# Editing an antibody against a DUF4177 protein

The surface covered by our starting antibody combined an N-terminal helix, bearing both hydrophobic and charged side chains, with a nearby loop. It belonged to a DUF4177 domain-containing protein from Actinomycetes, and the binder was an Fv, made of VH and VL.

Target sequence: MGIFKDAKANTASADAQKAAQAGQTVFVARFNYPATHHGLSGQIADWSVQIQAVESAGWRVEHFSVAADTKGRPEAYVMFRRH

Starting design: VH: EVQLQESGPSLVKPSQTLSLTCSVTGDDIEDYFSSWIRKFPGNKLEYMGYIIYKDKTYYHPSLKSRISITRDTSKNQHYLQLSSVTTEDTATYYCANYEDEYWGEGTLVTVSA VL: DIVLTQSPATLSVTPGDSVSLSCRASQSVSDDLHWYQQKSHESPRLLIKYANELLSGIPSRFSGSGSGTDFTLSINSVETEDFGMYFCQQTHSNPITFGGGTKLEIK

Computed backbone of the complex, before any changes:
């Protein structure tokens, strides 16, 4: 149990459940850049955990895009559809 | 750039309530941890607690009876209230945000009669 | 509470030396272990998250390793700006705790 990772997953799940309860058929989430991945190859566990939480709430990734924030940090914008 | 600044009194009398404000600029706090940490004389750090999404809070067990952490996302601020202070609460108080990635400059609070 | 024990308490070195700082947890924290630098009169600065993930803007001479209970912060070729306090922090379980610190000082 990692406190920060668990809280992010729980937040993502809650947002996804709220969107489903509101009758949405598309859900778009923004996942902030984990500060330690600049210039490093490998799994971005912060994003993986949050995406898994959204998919477990009945959504499926359809599109995945990355943009830079105002500091040049990449962040993910992920479009989900109801599964 | 994300910046944090603590504000509040530097001197508090025993039995009073210590109240501090953390003002955050550069990005919104709503989706992140908003935390308070203090450093005692002698370089010991204590994580006092945090507030997150839907205003869920966690407090260090030794402080739970006298601590309150709140926030106002419209002002991009979070707050510390510590009641019934004693001289043992003398410390430098830091606010932190974004899962402790960004810290304020710290403010020394002295509890003295 | 998970206790983090840092050793040595003080490490005296000459600029250019390579050093390793130890943090040992009283029980497994998986990779939920982070390293901070704090120079005199400054706030803590996060260097490494999750044992080995170097933050953007931190010099590549810093690296972290370990998992579970034994963690190491390494500094290759210490520079004069590196002197100060170093703390480890675990965020595996509440309460979040810090180590007692290692002071890195000039010999």
């Amino acid at each position: 149990m990692g406190i920060f990772k668990d809280a992010k997953a729980n937040t993502a799940s809650a947002d996804a459940q709220k969107a489903a309860q509101a009758g949405q058929t598309v859900f778009v989430a923004r996942f902030n850049y984990p500060a330690t991945h600049h210039g490093l190859s490998g799994q971005i566990a912060d994003w993986s955990v949050q995406i898994q939480a959204v998919e477990s709430a009945g959504w499926r990734v359809e599109h995945f895009s990355v943009a830079a924030d105002t500091k040049g940090r990449p962040e993910a914008y992920v479009m989900f559809r109801r599964h | 750039e994300v910046q944090l600044q603590e504000s509040g009194p530097s001197l508090v009398k025993p039995s009073q309530t210590l109240s501090l404000t953390c003002s955050v600029t550069g990005d919104d706090i709503e989706d992140y941890f908003s935390s308070w940490i203090r450093k005692f004389p002698g370089n010991k750090l204590e994580y006092m607690g945090y507030i997150i999404y839907k205003d869920k809070t966690y407090y260090h067990p030794s402080l739970k009876s006298r601590i309150s952490i709140t926030r106002d996302t419209s002002k991009n601020q979070h707050y510390l209230q510590l009641s019934s202070v004693t001289t043992e609460d003398t410390a430098t108080y830091y606010c932190a945000n974004y899962e402790d990635e960004y810290w304020g400059e710290g403010t020394l609070v002295t509890v003295s009669a | 509470d998970i206790v983090l024990t840092q050793s040595p308490a003080t490490l005296s070195v000459t600029p250019g030396d390579s050093v390793s700082l130890s943090c040992r947890a009283s029980q497994s924290v998986s990779d939920d272990l982070h390293w901070y630098q704090q120079k005199s009169h400054e706030s803590p600065r996060l260097l490494i998250k999750y044992a080995n993930e170097l933050l953007s803007g931190i010099p590549s001479r810093f690296s972290g390793s370990g998992s579970g209970t034994d963690f190491t912060l390494s500094i290759n070729s210490v520079e004069t700006e590196d002197f100060g306090m170093y703390f480890c922090q675990q965020t595996h379980s509440n309460p979040i705790t810090f180590g007692g610190g290692t002071k890195l000082e000039i010999k």

All the structures and binding effects here came from computation, and none was measured at the bench. Numbering runs sequentially along each chain. Each mutant was built from the best design so far, the reference, and compared with it.

## VH D31F

We began in CDR-H1, where VH Asp31 had no lasting contact with the target. Predicted binding was essentially unchanged. The phenylalanine only grazed target Lys8, Arg30 and Asn32, probably burying too little surface to matter.

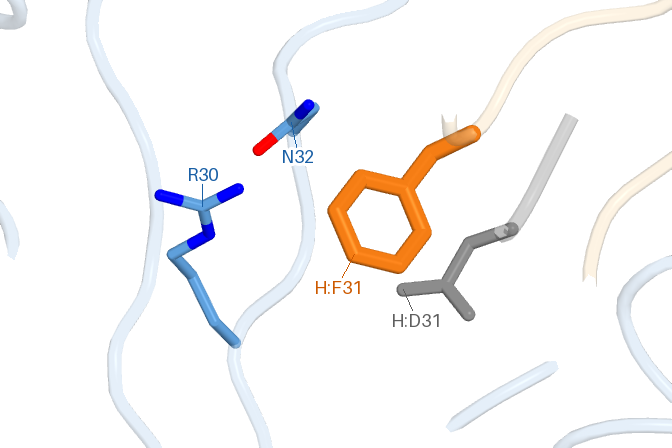
VH D31F near target Arg30 and Asn32, with the old side chain gray, the new one orange and target residues blue. Each close-up shows one of several predicted models, with close polar atoms joined by dashes; some don't hold up in repeat predictions, and the text doesn't count them.

## VL I96W

VL Ile96, in CDR-L3, rested against target Ile3 and Phe4. With tryptophan there, predicted affinity fell. The mutant could not be placed reliably on the target, so we could only infer that the large indole crowded a spot suited to a compact side chain.

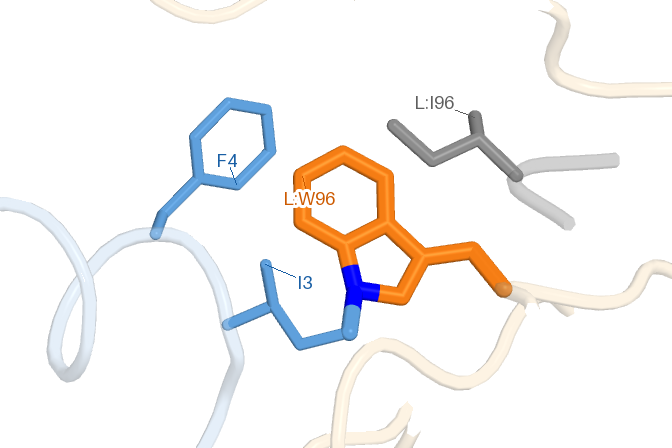
VL I96W with target Ile3 and Phe4.

## VL E53Q

In CDR-L2, VL Glu53 brushed target Thr36. Swapping the acid for its amide left predicted affinity about level. Glutamine held no consistent contact, but there had apparently been little to lose.

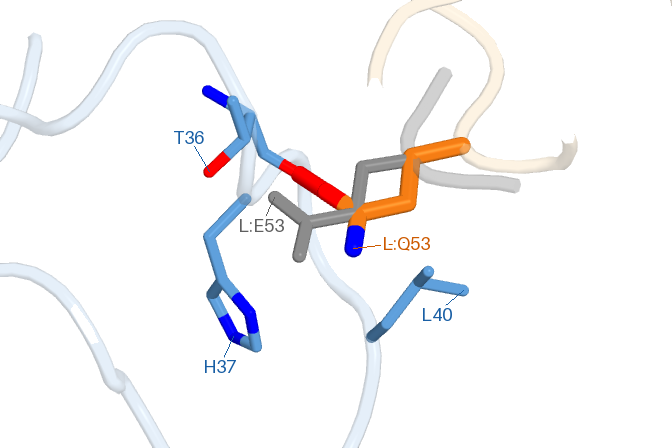
VL E53Q beside target Thr36, His37 and Leu40.

## VH Y98N

VH Tyr98 sat in CDR-H3 without a persistent target contact. This mutant outperformed the starting design in silico and became the reference.

Asparagine itself hardly reached target Arg73, and the larger changes lay elsewhere. VH Asp31 gained a salt bridge to target Arg30, VH Phe33 traded target Ile3 for Lys8, and VH Glu99 came near the like-charged target Asp46. Removing the ring may have let the antibody settle differently, making the benefit indirect.

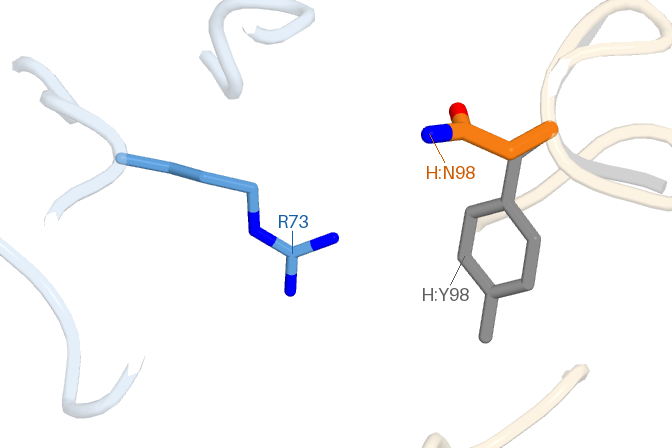
VH Y98N with target Arg73.

## VH I52Y

VH Ile52, in CDR-H2, likewise had no regular partner on the target. Predicted affinity rose with tyrosine, and we carried the edit forward. The ring lay against target Lys8 and Thr11, while VH Tyr50 lost touch with target Ile3. A long, flat side chain probably reached helix surface that isoleucine could not.

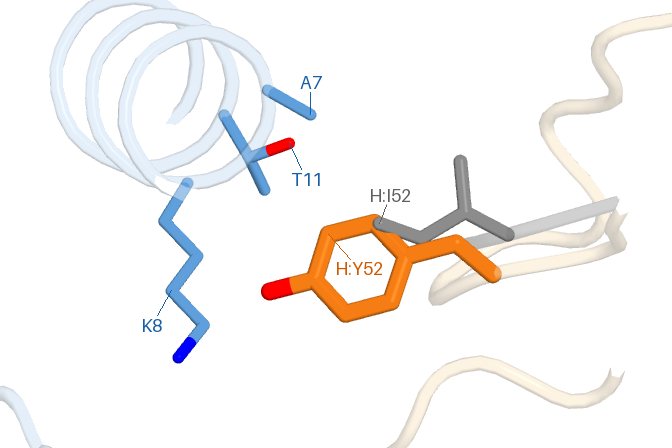
VH I52Y alongside target Ala7, Lys8 and Thr11.

## VL L54F

VL Leu54, in CDR-L2, did not engage the target. Phenylalanine made no clear difference to predicted binding, so the reference stood. The ring skimmed target Thr36, His38 and Leu40, and VH Tyr50 regained target Ile3, all seemingly too little to count.

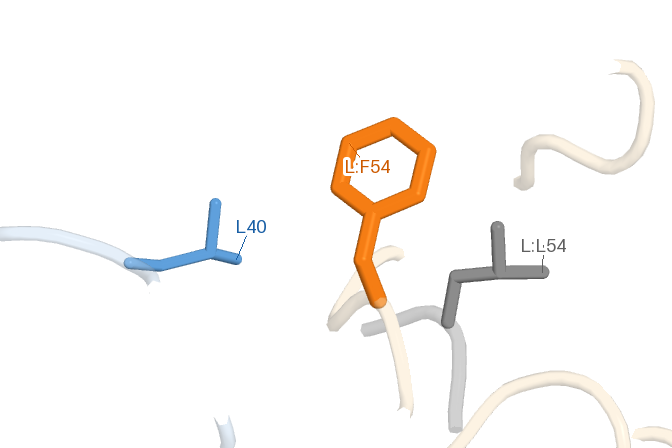
VL L54F near target Leu40.

## VH K54D

In CDR-H2, VH Lys54 formed a salt bridge with target Asp15 but also lay near target Lys18. Reversing its charge left predicted binding about the same, and the edit was set aside. Aspartate paired with Lys18 and now faced Asp15, so one attraction and one repulsion had probably just changed places. VH Asp31 also picked up a backbone hydrogen bond with target Asn32.

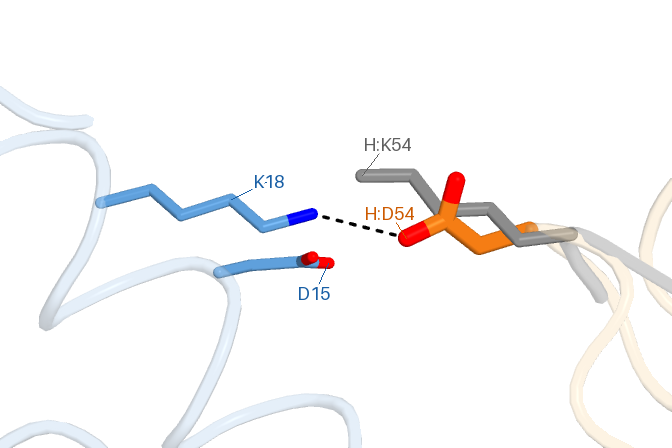
VH K54D with target Asp15 and Lys18.

## VH G26D + F33Y + Y102I

In CDR-H1, VH Gly26 made a backbone hydrogen bond to target Lys71, and VH Phe33 touched target Phe4, Ala7 and Lys8. In CDR-H3, VH Tyr102 hydrogen-bonded to target Arg73. Together, the edits were expected to reduce affinity, and we kept the reference.

VH Asp26 retained the backbone bond. VH Tyr33 bonded to the backbone of Phe4 but lost Ala7, VH Ile102 gave up Arg73, and VH Tyr52 slipped off Lys8. Either poorer helix packing or the lost arginine bond could have been responsible.

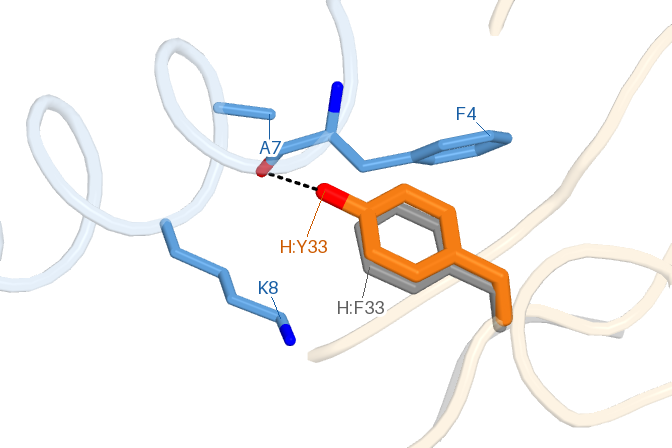
VH F33Y, one edit of this mutant, with target Phe4, Ala7 and Lys8.

## VH G26D

Here we changed only VH Gly26, whose backbone bonded to target Lys71. Predicted affinity held steady. The bond survived, as a main-chain interaction can when the side chain changes. That pointed to F33Y, Y102I or a combined effect as the source of the preceding loss.

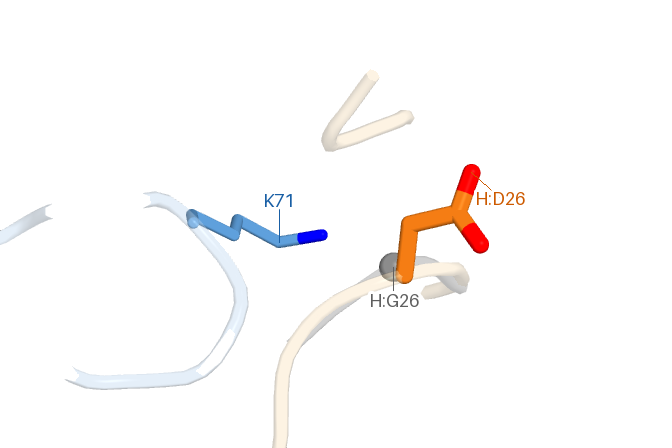
VH G26D with target Lys71.

## VL L55I

In the reference, VL Leu55 of CDR-L2 had no stable target contact. The isoleucine mutant performed comparably in silico. It did lean on target Thr36, but exchanging these similar hydrophobic residues apparently added little.

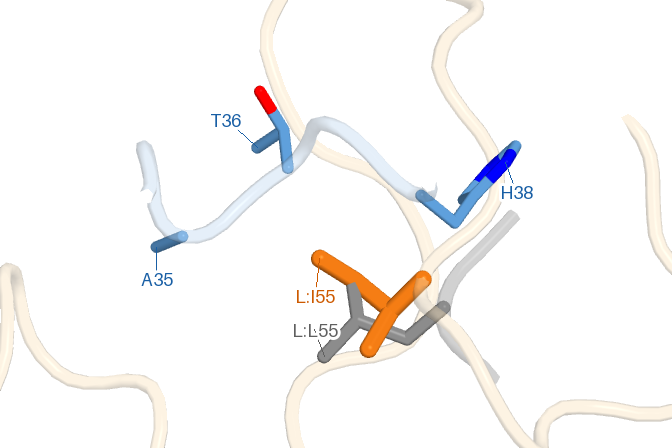
VL L55I near target Ala35, Thr36 and His38.

## VL E53N

By now, VL Glu53 was hydrogen-bonded to target Thr36. Shortening it to asparagine left predicted binding much as before. The bond disappeared and only a faint contact with target His38 replaced it, suggesting that the bond had been worth little.

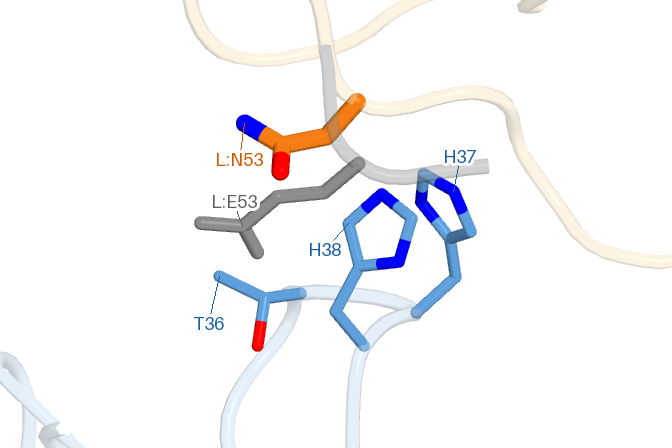
VL E53N beside target Thr36, His37 and His38.

## VL E53L

Next, leucine replaced the same glutamate, Thr36's hydrogen-bond partner. No appreciable change in affinity was predicted. Leucine merely brushed Thr36. With acid, amide and hydrocarbon all tolerated, this position probably contributed little, perhaps because water competed for its polar contacts.

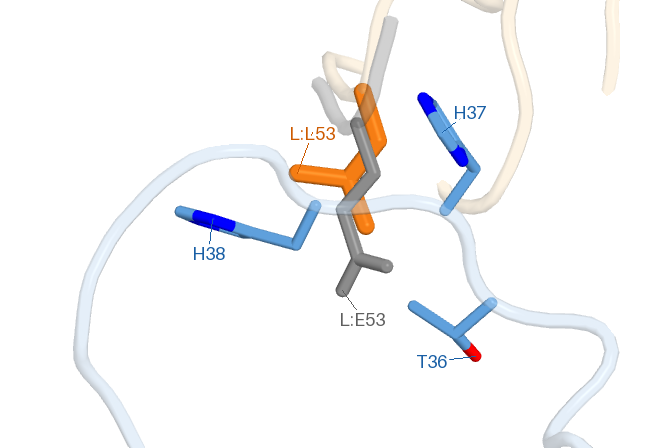
VL E53L beside target Thr36, His37 and His38.

## VH D31N + K54D + K56T

VH Asp31 had its salt bridge to target Arg30, and VH Lys54 had its own to target Asp15, close to Lys18. VH Lys56, also in CDR-H2, lightly touched target Thr11. Predicted binding was improved, and this mutant became the reference.

VH Asn31 nestled against target Asn32 with a backbone hydrogen bond. VH Asp54 now lay against Thr11 and hydrogen-bonded to it, while VH Thr56 stayed marginal. VH Tyr32 lost target Asn32, and VL Asn94 lost target Ile3. Close polar contacts may have served better than the salt bridges. Since K54D alone had been neutral, the gain appeared to need at least one other edit, though we could not say which.

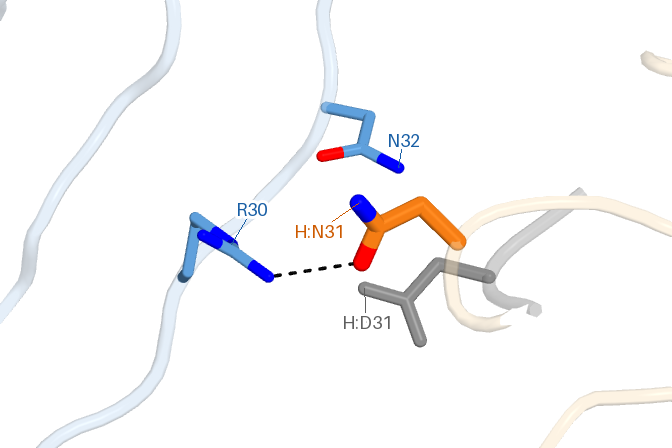
VH D31N, one edit of this mutant, with target Arg30 and Asn32.

## VH Y52N

We returned to VH Tyr52, which covered target Lys8 and Thr11. With asparagine, predicted affinity fell sharply, and the edit was dropped.

The small amide scarcely reached target Ala7 and Thr11, and VH Tyr53 lost its hydrogen bond to target Asp15. New contacts from VH Tyr50 and VL Asn94 to target Ile3, and from VL Ser56 to target His38, did not compensate. As with isoleucine, a shorter side chain apparently could not cover this stretch of helix.

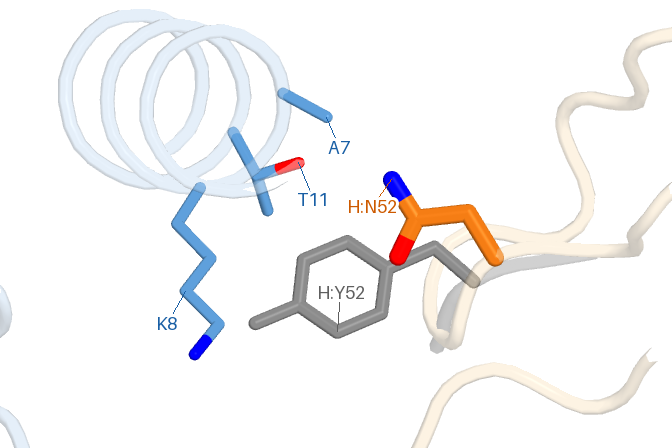
VH Y52N alongside target Ala7, Lys8 and Thr11.

## VH F33Y + VH E99R + VL T91L

All these positions touched target Phe4. VH Phe33 also met target Ala7 and Lys8. VH Glu99, in CDR-H3, formed a salt bridge with Lys8 while sitting near target Asp46. VL Thr91, in CDR-L3, shared a main-chain hydrogen bond with target Ile3. The mutant underperformed in silico by a wide margin and was discarded.

No dependable binding arrangement emerged, so its contacts could not explain the result. Arginine might have repelled Lys8, or the added bulk might have crowded Phe4, but no edit was isolated.

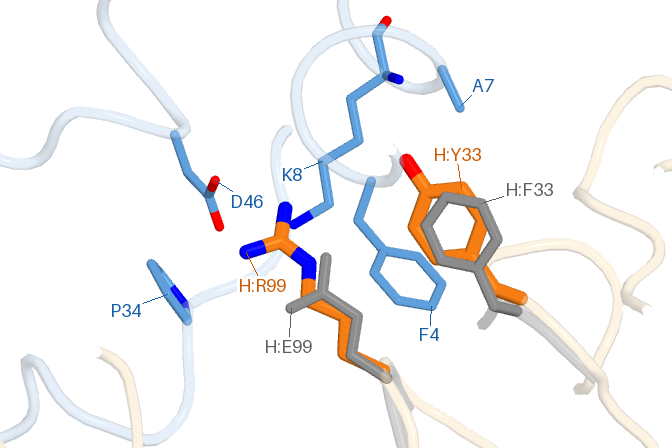
VH E99R and F33Y, laid onto the earlier design's pose, with target Phe4, Ala7, Lys8, Pro34 and Asp46.

## VH I29F

VH Ile29, in CDR-H1, made no sustained target contact. Predicted binding was practically unchanged with phenylalanine. The ring also stayed clear of the target, which probably explained this, although VH Asn31 lost its packing against target Asn32.

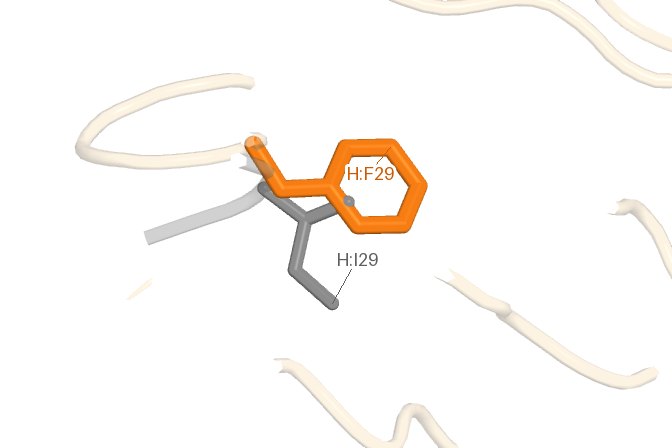
VH I29F, with no target residue close enough to be drawn.

## What this target wanted from a binder

The best design overall carried VH D31N + I52Y + K54D + K56T + Y98N, with VL unchanged. Its predicted affinity was far above that of the start, and its modelled interface was moderately confident.

Final design: VH: EVQLQESGPSLVKPSQTLSLTCSVTGDDIENYFSSWIRKFPGNKLEYMGYIYYDDTTYYHPSLKSRISITRDTSKNQHYLQLSSVTTEDTATYYCANNEDEYWGEGTLVTVSA VL: DIVLTQSPATLSVTPGDSVSLSCRASQSVSDDLHWYQQKSHESPRLLIKYANELLSGIPSRFSGSGSGTDFTLSINSVETEDFGMYFCQQTHSNPITFGGGTKLEIK

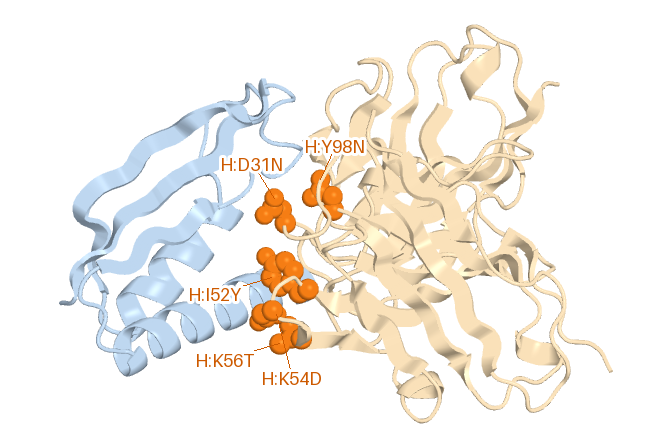
The whole final complex, with the target pale blue, the binder pale orange and side chains that differ from the start as orange spheres.

The predictions favored a close fit along the target's N-terminal helix. Target Ile3 and Phe4 formed a hydrophobic anchor, held by compact VL Thr91 and Ile96, with aromatic VH Phe33 and Tyr50 also against Phe4. Target Lys8 was paired with acidic VH Glu99. The clearest preference was for a large aromatic residue at VH 52, where tyrosine covered Lys8 and Thr11, next to the hydrogen bond from VH Tyr53 to target Asp15.

Around this core, the predictions favored asparagine over tyrosine at VH 98 and, as a group, the small polar VH Asn31, Asp54 and Thr56. VL positions 53 to 55, beside the target loop, tolerated every edit tried but offered no gain.

The things to avoid, by these predictions, were shrinking VH Tyr52, putting tryptophan at VL 96, and changing several residues around target Phe4 at once. Both mutants containing VH F33Y lost predicted affinity, although that edit was never tested alone.